User: A lysine on one strand of my target meets both an aspartate and a tyrosine from an antibody Fv. The target is the preprotein translocase subunit YajC from Verrucomicrobiae.

Target sequence: MKTLQLILLVTAITLSAHADTLTPVKDSTQAAMLETQSGKQVELMLKSGQSIGGKVTFVGDNIVHLAALTGKEMYEATVSISDISAVVVRTAK

Starting Fv: VH: EVKLQESGPSLVKPSQTLSLTCSVTGDSVSYGVWSWIRQFPGNRLEYMGFVGRSGLTQYNPSLKSRISITRDTSKNQYYLDLNSVTTEDTAVYYCANLVNFYWGQGTTVTVSS VL: DIELTQSPATLSVTPGNSVSISCRASQSLLSFTGVQSLFWYQQKSHESPRLLIKYASFLQSGIPSRFSGSGSGTDFTLSINSVETEDLAVYFCQQDADDPYTFGGGTKLEIK

Modelled complex:
């Protein structure tokens, strides 16, 4: 029982709302990092060298769905998670 | 069509825990961001927090240790527990998804002796 | 928290006239990706909020074109052209630029 309490505490700490920072752990995946940004604007740097900005609306096992794209606010995209080279977020002011 | 429906008691006594259920049809609570929002007498709206994929939660700091938002993916439901309520917690409680703009109908909860 | 200040608190209008509702944010709602993180809702008596405008200026599907949104940064406006009696409601702005999400205090539109 006490060890489960510690696990819950760690999870709560990693979900703190005070900063828009990425807080990876040993076994983090890009999908897990994207999930922490659900409902937030991110910029995705792709392996092609191109970037796409948008709001994270759904994170699947293989794709991420973005809405409100940069310069195309009424547009949506799906991005293959395996094609993402970096997830860029805004740090807290 | 996605529908969110709140259920739970309409009257709760001070110092008790307010527990509400949101039943979701047409979408899965296993993915996305599933929130609770309340509206006080006088119209003021307060975002309470969400539960997301993998059980990740984020809570309004004003509610800190009093709030718990959980989910049951097998029932496609998510829940609000608000501890140690006072008359100031009297409000209409909405389940909502502000990423996809889904709102429940709201349920009125009165905290009174 | 980002504070959203709406003005006026109450507005009375004769049907057919136009109105504007202001929402001012305590800090910029422009995301680093160039999106205005501001939304407008309509709430009629005994109903849940209904989305009107997303990302400051984009009309939600199914909303009459007499509704429009404008503004950027910290200053935003909801406009209702040729108000109809069904527009009797409270109107809220909402931001998702920073956690926690916050709402304006509301503007009550009354019909004369």
């Amino acid at each position: 029982m006490k060890t489960l309490q510690l696990i819950l505490l760690v999870t709560a700490i990693t979900l703190s709302a005070h900063a828009d920072t990425l807080t990876p752990v040993k076994d983090s995946t890009q999908a897990a990092m994207l999930e922490t940004q659900s409902g937030k604007q991110v910029e995705l740097m792709l392996k092609s060298g191109q970037s796409i900005g948008g709001k994270v609306t759904f994170v699947g096992d293989n794709i991420v769905h973005l809405a409100a794209l940069t310069g195309k606010e009424m547009y949506e995209a799906t991005v293959s998670i395996s094609d993402i080279s970096a997830v860029v977020v805004r740090t807290a002011k | 069509e996605v529908k969110l429906q709140e259920s739970g008691p309409s009257l709760v006594k001070p110092s008790q825990t307010l527990s509400l259920t949101c039943s979701v049809t047409g979408d899965s609570v296993s993915y996305g961001v599933w929130s609770w929002i309340r509206q006080f007498p006088g119209n003021r709206l307060e975002y309470m927090g969400f539960v997301g994929r993998s059980g990740l939660t984020q809570y309004n700091p004003s509610l800190k240790s009093r709030i718990s938002i959980t989910r049951d993916t097998s029932k496609n439901q998510y829940y609000l527990d608000l501890n140690s309520v006072t008359t100031e917690d009297t409000a209409v409680y909405y389940c909502a998804n502000l990423v996809n703009f889904y709102w429940g109908q709201g349920t009125t909860v009165t905290v009174s002796s | 928290d980002i504070e959203l200040t709406q003005s006026p608190a109450t507005l009375s209008v004769t049907p057919g006239n136009s109105v504007s509702i202001s929402c001012r944010a305590s800090q910029s709602l422009l995301s680093f990706t160039g999106v205005q993180s501001l939304f407008w809702y309509q709430q009629k008596s005994h109903e849940s909020p209904r989305l009107l405008i997303k990302y400051a200026s984009f009309l939600q599907s199914g909303i009459p074109s007499r509704f429009s949104g404008s503004g950027s940064g910290t200053d935003f406006t909801l406009s209702i052209n040729s108000v109809e009696t069904e527009d009797l409601a409270v109107y809220f702005c909402q931001q998702d630029a920073d956690d926690p999400y916050t709402f304006g205090g509301g503007t009550k539109l009354e019909i004369k």

How does the Fv sit around that lysine?

Model: The structures here are predicted, and every verdict on binding is computed from their interfaces, not measured. HC and LC mark the Fv's heavy and light chains, and numbering runs sequentially along each chain.

The lysine is target K55, which forms a salt bridge with LC D96 and a hydrogen bond with LC Y55. LC F32 lies across target Q41 to E43 and V88 to R90, while HC loops reach target E35, F58 and D61. Each trial is compared with the template, meaning the best design so far.

User: What does the replacement LC D99Y do?

Model: It ranks lower, so the starting Fv remains the template. LC D99, in CDR-L3, forms a salt bridge with target K40 but also lies near the like charge of target D20. Tyrosine removes the charge behind both effects. The variant has no reliable pose, so the ring's contacts are unknown.

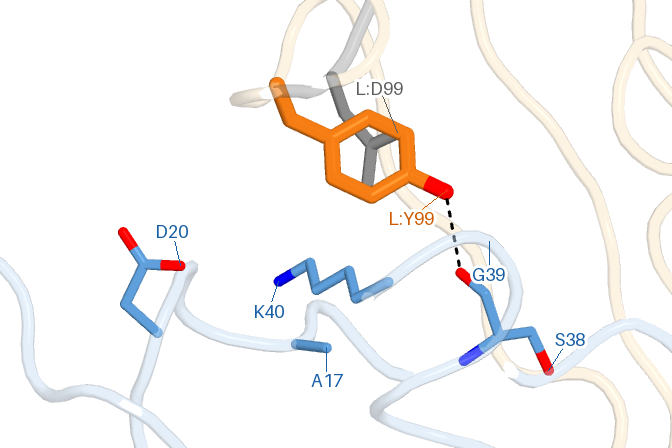
LC D99Y near target D20, S38 and K40, with the old side chain gray, the new one orange and target residues blue. In every panel, a dashed line is a polar contact in that particular model; the discussion ignores those that don't recur across predictions.

User: And HC G52A?

Model: It ranks about the same and is not kept. This CDR-H2 glycine only grazes target E35, and alanine finds no lasting contact. Elsewhere, LC D98 gains a salt bridge to target R90 while HC Q58 leaves target A17, with no clear net benefit.

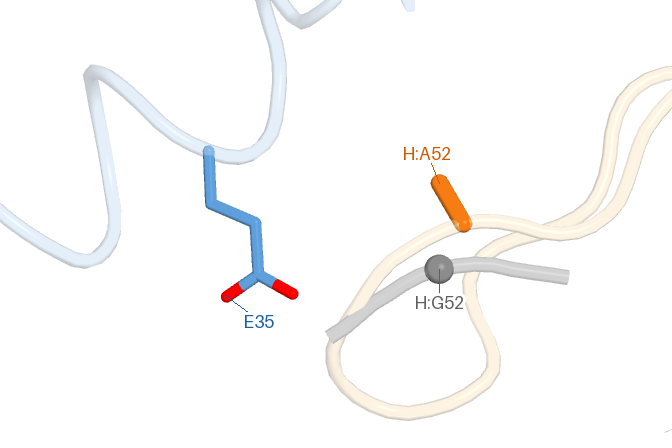
HC G52A beside target E35.

User: What about LC A97D?

Model: This design is more likely to bind, by the model, and becomes the template. The CDR-L3 alanine has no consistent partner, whereas aspartate makes a salt bridge and a backbone hydrogen bond with target R90. HC Q58 loses its packing against target A17, but pairing an idle position with a positive target residue probably outweighs that.

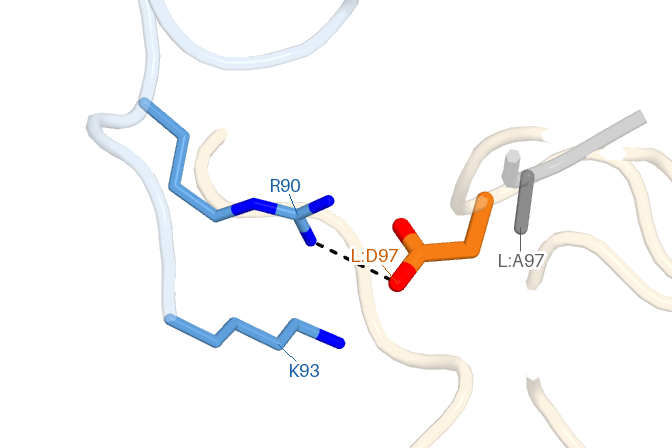
LC A97D with target R90 and K93.

User: How does LC Y101S fare?

Model: It is expected to be a much weaker binder and is dropped. LC Y101, in CDR-L3, hydrogen-bonds to the backbone of target G39. Serine keeps a hydroxyl but gives up the ring's reach and bulk. The model cannot place this variant with confidence, so any structural explanation is tentative.

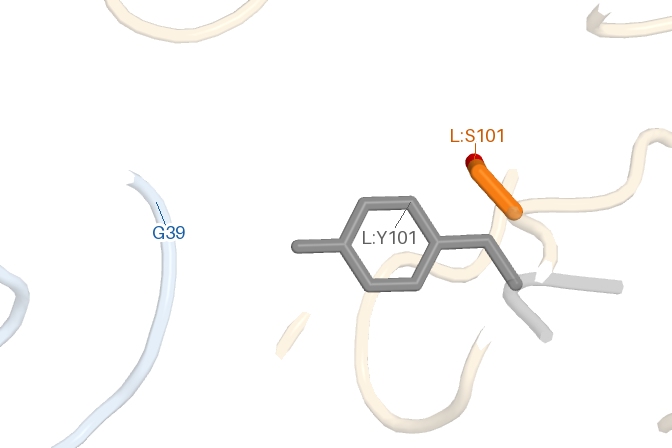
LC Y101S beside target G39.

User: And LC Y101W at the same position?

Model: Its rank is essentially unchanged, and tyrosine stays. Tryptophan only brushes target G39, without the hydrogen bond. Set beside serine, this suggests that a large aromatic side chain matters more than that bond, perhaps because it supports the loop.

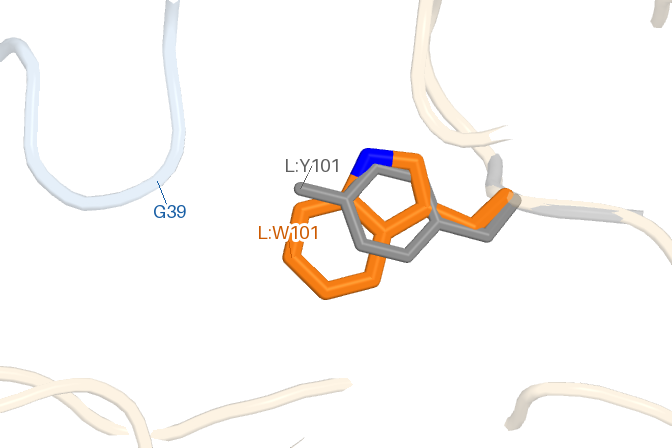
LC Y101W near target G39, with the old binder laid onto the new pose.

User: What happens with HC Y31W?

Model: The model finds it about as likely to bind, so the template stands. Both rings rest against target F58 from CDR-H1, and the larger one appears to add nothing to this aromatic contact.

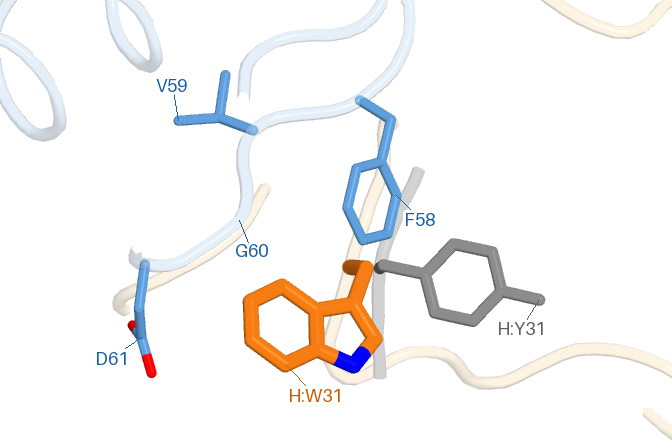
HC Y31W with target F58, V59, G60 and D61.

User: What does HC R53T do?

Model: It ranks level with the template and is not adopted. The CDR-H2 arginine lies against target V59, hydrogen-bonds to its backbone and forms a salt bridge with target D61. Threonine merely skims target E35, and LC D99 comes near the like charge of target D20. The contacts do not explain why these losses cost so little.

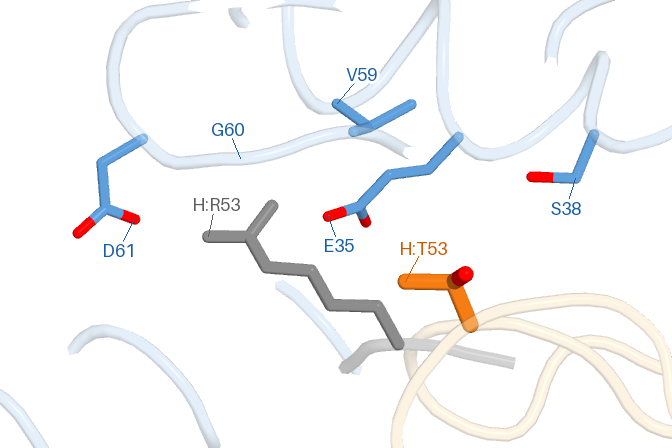
HC R53T with target E35, V59 and D61.

User: And HC Q58M?

Model: It is expected to bind about equally well, so glutamine remains. A faint contact with target A17 gives way to methionine packing against target H18. This part of CDR-H2 seems to contribute little with either residue.

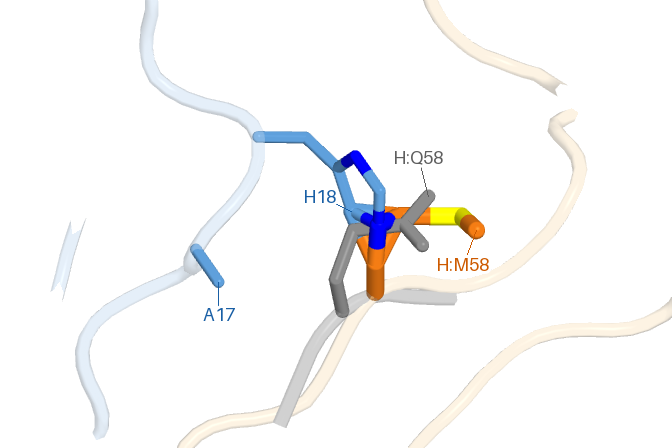
HC Q58M beside target A17 and H18.

User: How about LC D96E?

Model: That trial ranks lower, and the replacement is discarded. LC D96 is the CDR-L3 partner in the salt bridge with target K55. Glutamate keeps the charge but adds a methylene, which may spoil the fit. With no dependable pose for the variant, that remains an inference.

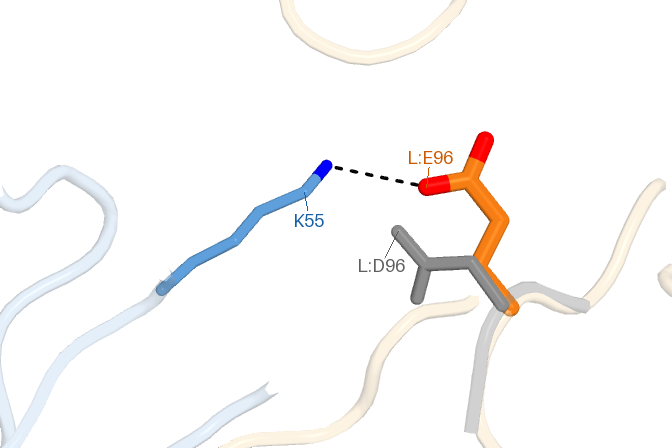
LC D96E beside target K55.

User: What comes of HC L56W?

Model: The ranking hardly moves, and the template keeps leucine. In CDR-H2, leucine lies against target E35, while tryptophan lies against target T36, trading one helix contact for another. LC D98 also ceases to sit near the like charge of target D20, without evident gain.

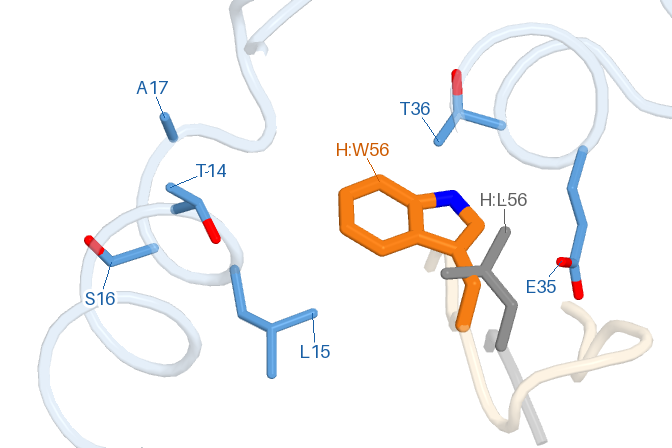
HC L56W with target L15, E35 and T36.

User: And LC D99H?

Model: By the model, it is less likely to bind and is not carried forward. In the template, aspartate touches target A19 and pairs with target K40. Histidine instead makes a backbone hydrogen bond to target H18, which apparently fails to repay the lost salt bridge.

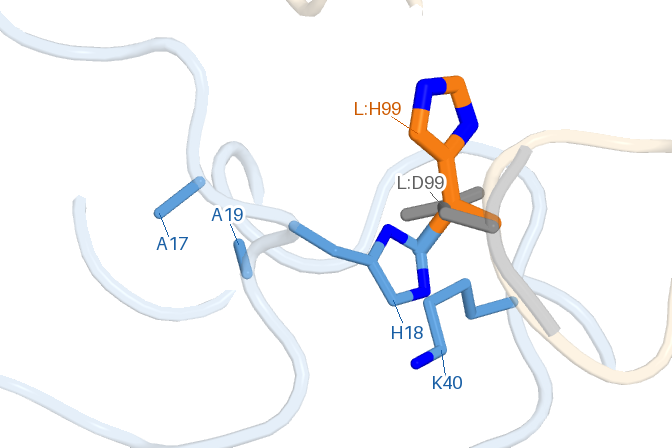
LC D99H with target H18, A19 and K40.

User: What does LC L29V do?

Model: It ranks higher and joins LC A97D in the template. Neither leucine nor valine at this CDR-L1 position holds a contact with the target, though LC Y55 gains packing against target E73. The smaller side chain may let the neighbouring loops settle differently, but direct contacts do not explain the result.

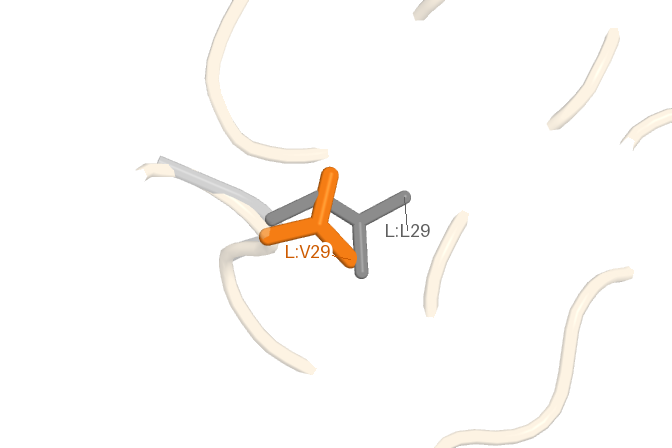
LC L29V, with no target residue close enough to be drawn.

User: How does LC D96N fare?

Model: The model makes it far less likely to bind, so aspartate stays. Asparagine is similar in size but neutral, and it loses the salt bridge to target K55 without finding another partner. LC Y55 also stops packing against that lysine, while HC L56 gains a contact with target T36. Together with the glutamate trial, this suggests the position needs both negative charge and short reach.

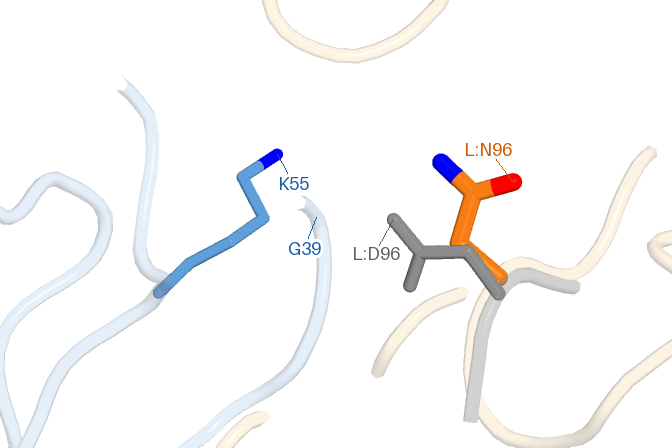
LC D96N with target G39 and K55.

User: What about LC Y55F?

Model: It is expected to be a weaker binder and is set aside. The CDR-L2 tyrosine hydrogen-bonds to target K55 and lies against target K55, A68 and E73. Phenylalanine touches target A68, E73 and M74 but loses the lysine, and HC L56 again picks up target T36. Since the ring still packs, the missing hydroxyl is the likely cause.

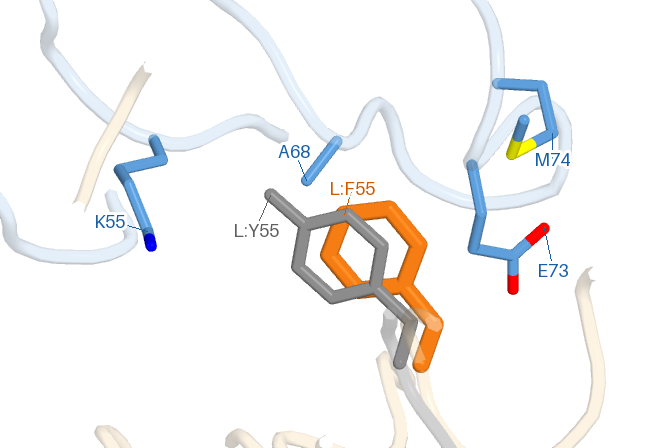
LC Y55F with target K55, A68, E73 and M74.

User: And LC D99R?

Model: This one is expected to be a stronger binder, and it enters the template. Arginine gives up the salt bridge to target K40 but packs against that residue, pairs with target D20 and hydrogen-bonds to the backbone of target T36 and S38. LC Y55 loses its packing against target K55. Arginine's long reach and several hydrogen-bond donors plausibly repay the lost bridge in a way that tyrosine and histidine cannot.

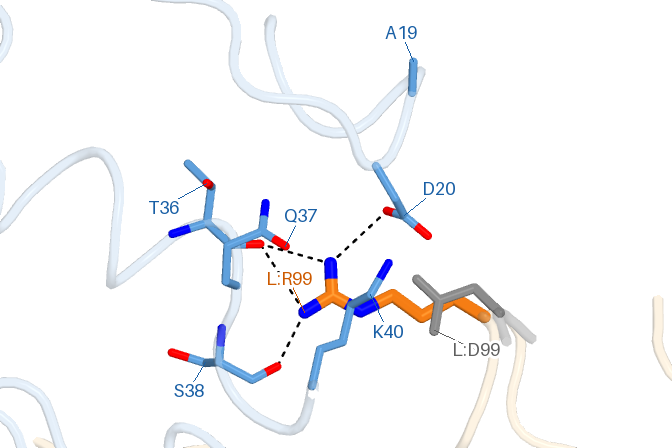
LC D99R with target D20, T36, S38 and K40.

User: What happens with LC Y55G?

Model: The design ranks lower, so tyrosine is retained. Glycine loses both the hydrogen bond to target K55 and the packing against target A68 and E73. Like phenylalanine, it has no hydroxyl to offer the lysine, which supports a role for that bond.

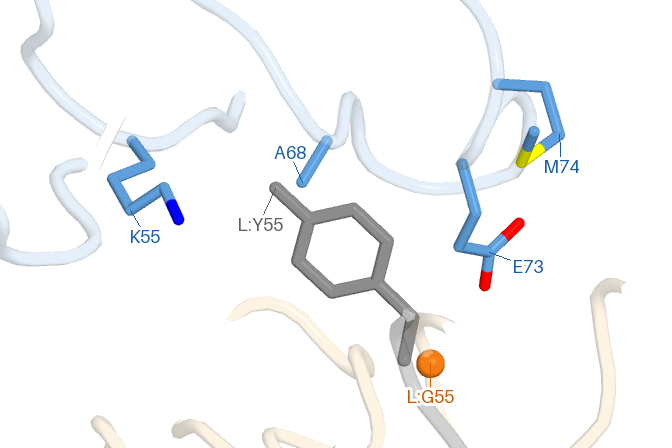
LC Y55G with target K55, A68 and E73.

User: How about HC L56Y?

Model: It is more likely to bind, by the model, and becomes the template. Tyrosine keeps leucine's contact with target E35 and adds target T36. Elsewhere, HC Y31 gains a hydrogen bond to target D61, and HC F50 settles against target S38. Covering both helix residues, along with these nearby gains, may be what separates tyrosine from tryptophan.

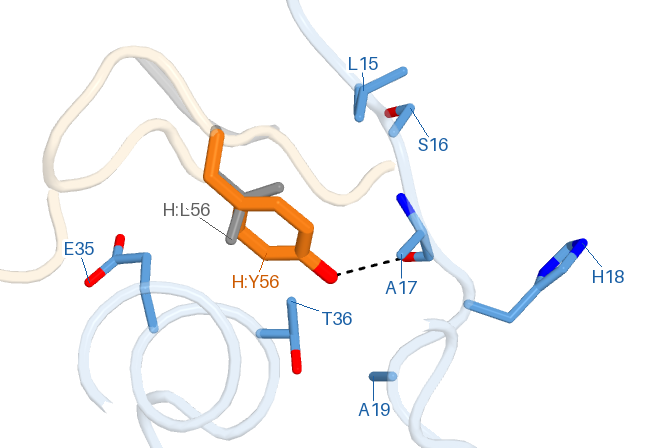
HC L56Y with target L15, E35 and T36.

User: Which design is best overall?

Model: The one carrying HC L56Y and LC L29V/A97D/D99R. It ranks far higher than the starting Fv, and its interface is predicted with confidence.

Final Fv: VH: EVKLQESGPSLVKPSQTLSLTCSVTGDSVSYGVWSWIRQFPGNRLEYMGFVGRSGYTQYNPSLKSRISITRDTSKNQYYLDLNSVTTEDTAVYYCANLVNFYWGQGTTVTVSS VL: DIELTQSPATLSVTPGNSVSISCRASQSVLSFTGVQSLFWYQQKSHESPRLLIKYASFLQSGIPSRFSGSGSGTDFTLSINSVETEDLAVYFCQQDDDRPYTFGGGTKLEIK

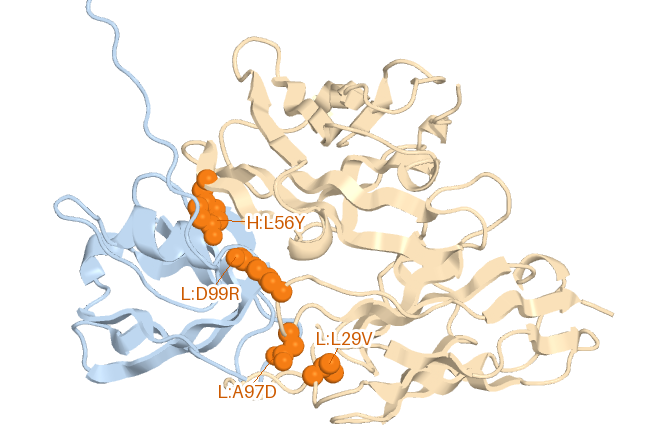
The whole final complex, with the target pale blue, the binder pale orange and side chains that differ from the start as orange spheres.

User: So what does this target want from a binder?

Model: The predictions favor precise partners for target K55: a short, negative aspartate at LC 96 and a tyrosine, with its hydroxyl, at LC 55. They also favor aspartate at LC 97, which pairs with target R90 and K93 in the final complex. At LC 99 they favor arginine, whose hydrogen bonds to the backbone of target T36 and S38 persist there, although its bridge to target D20 does not.

For shape, they favor a large aromatic at LC 101, tyrosine at HC 56 against target E35 and T36, and valine at LC 29, which seems to act indirectly. LC F32 packs broadly across the target, but no trial tests it. The replacements tried at HC 31, 52, 53 and 58 make little difference.

The predictions argue against lengthening or neutralizing LC D96, shrinking LC Y101 to serine, stripping the hydroxyl or whole side chain from LC Y55, and placing tyrosine or histidine at LC 99.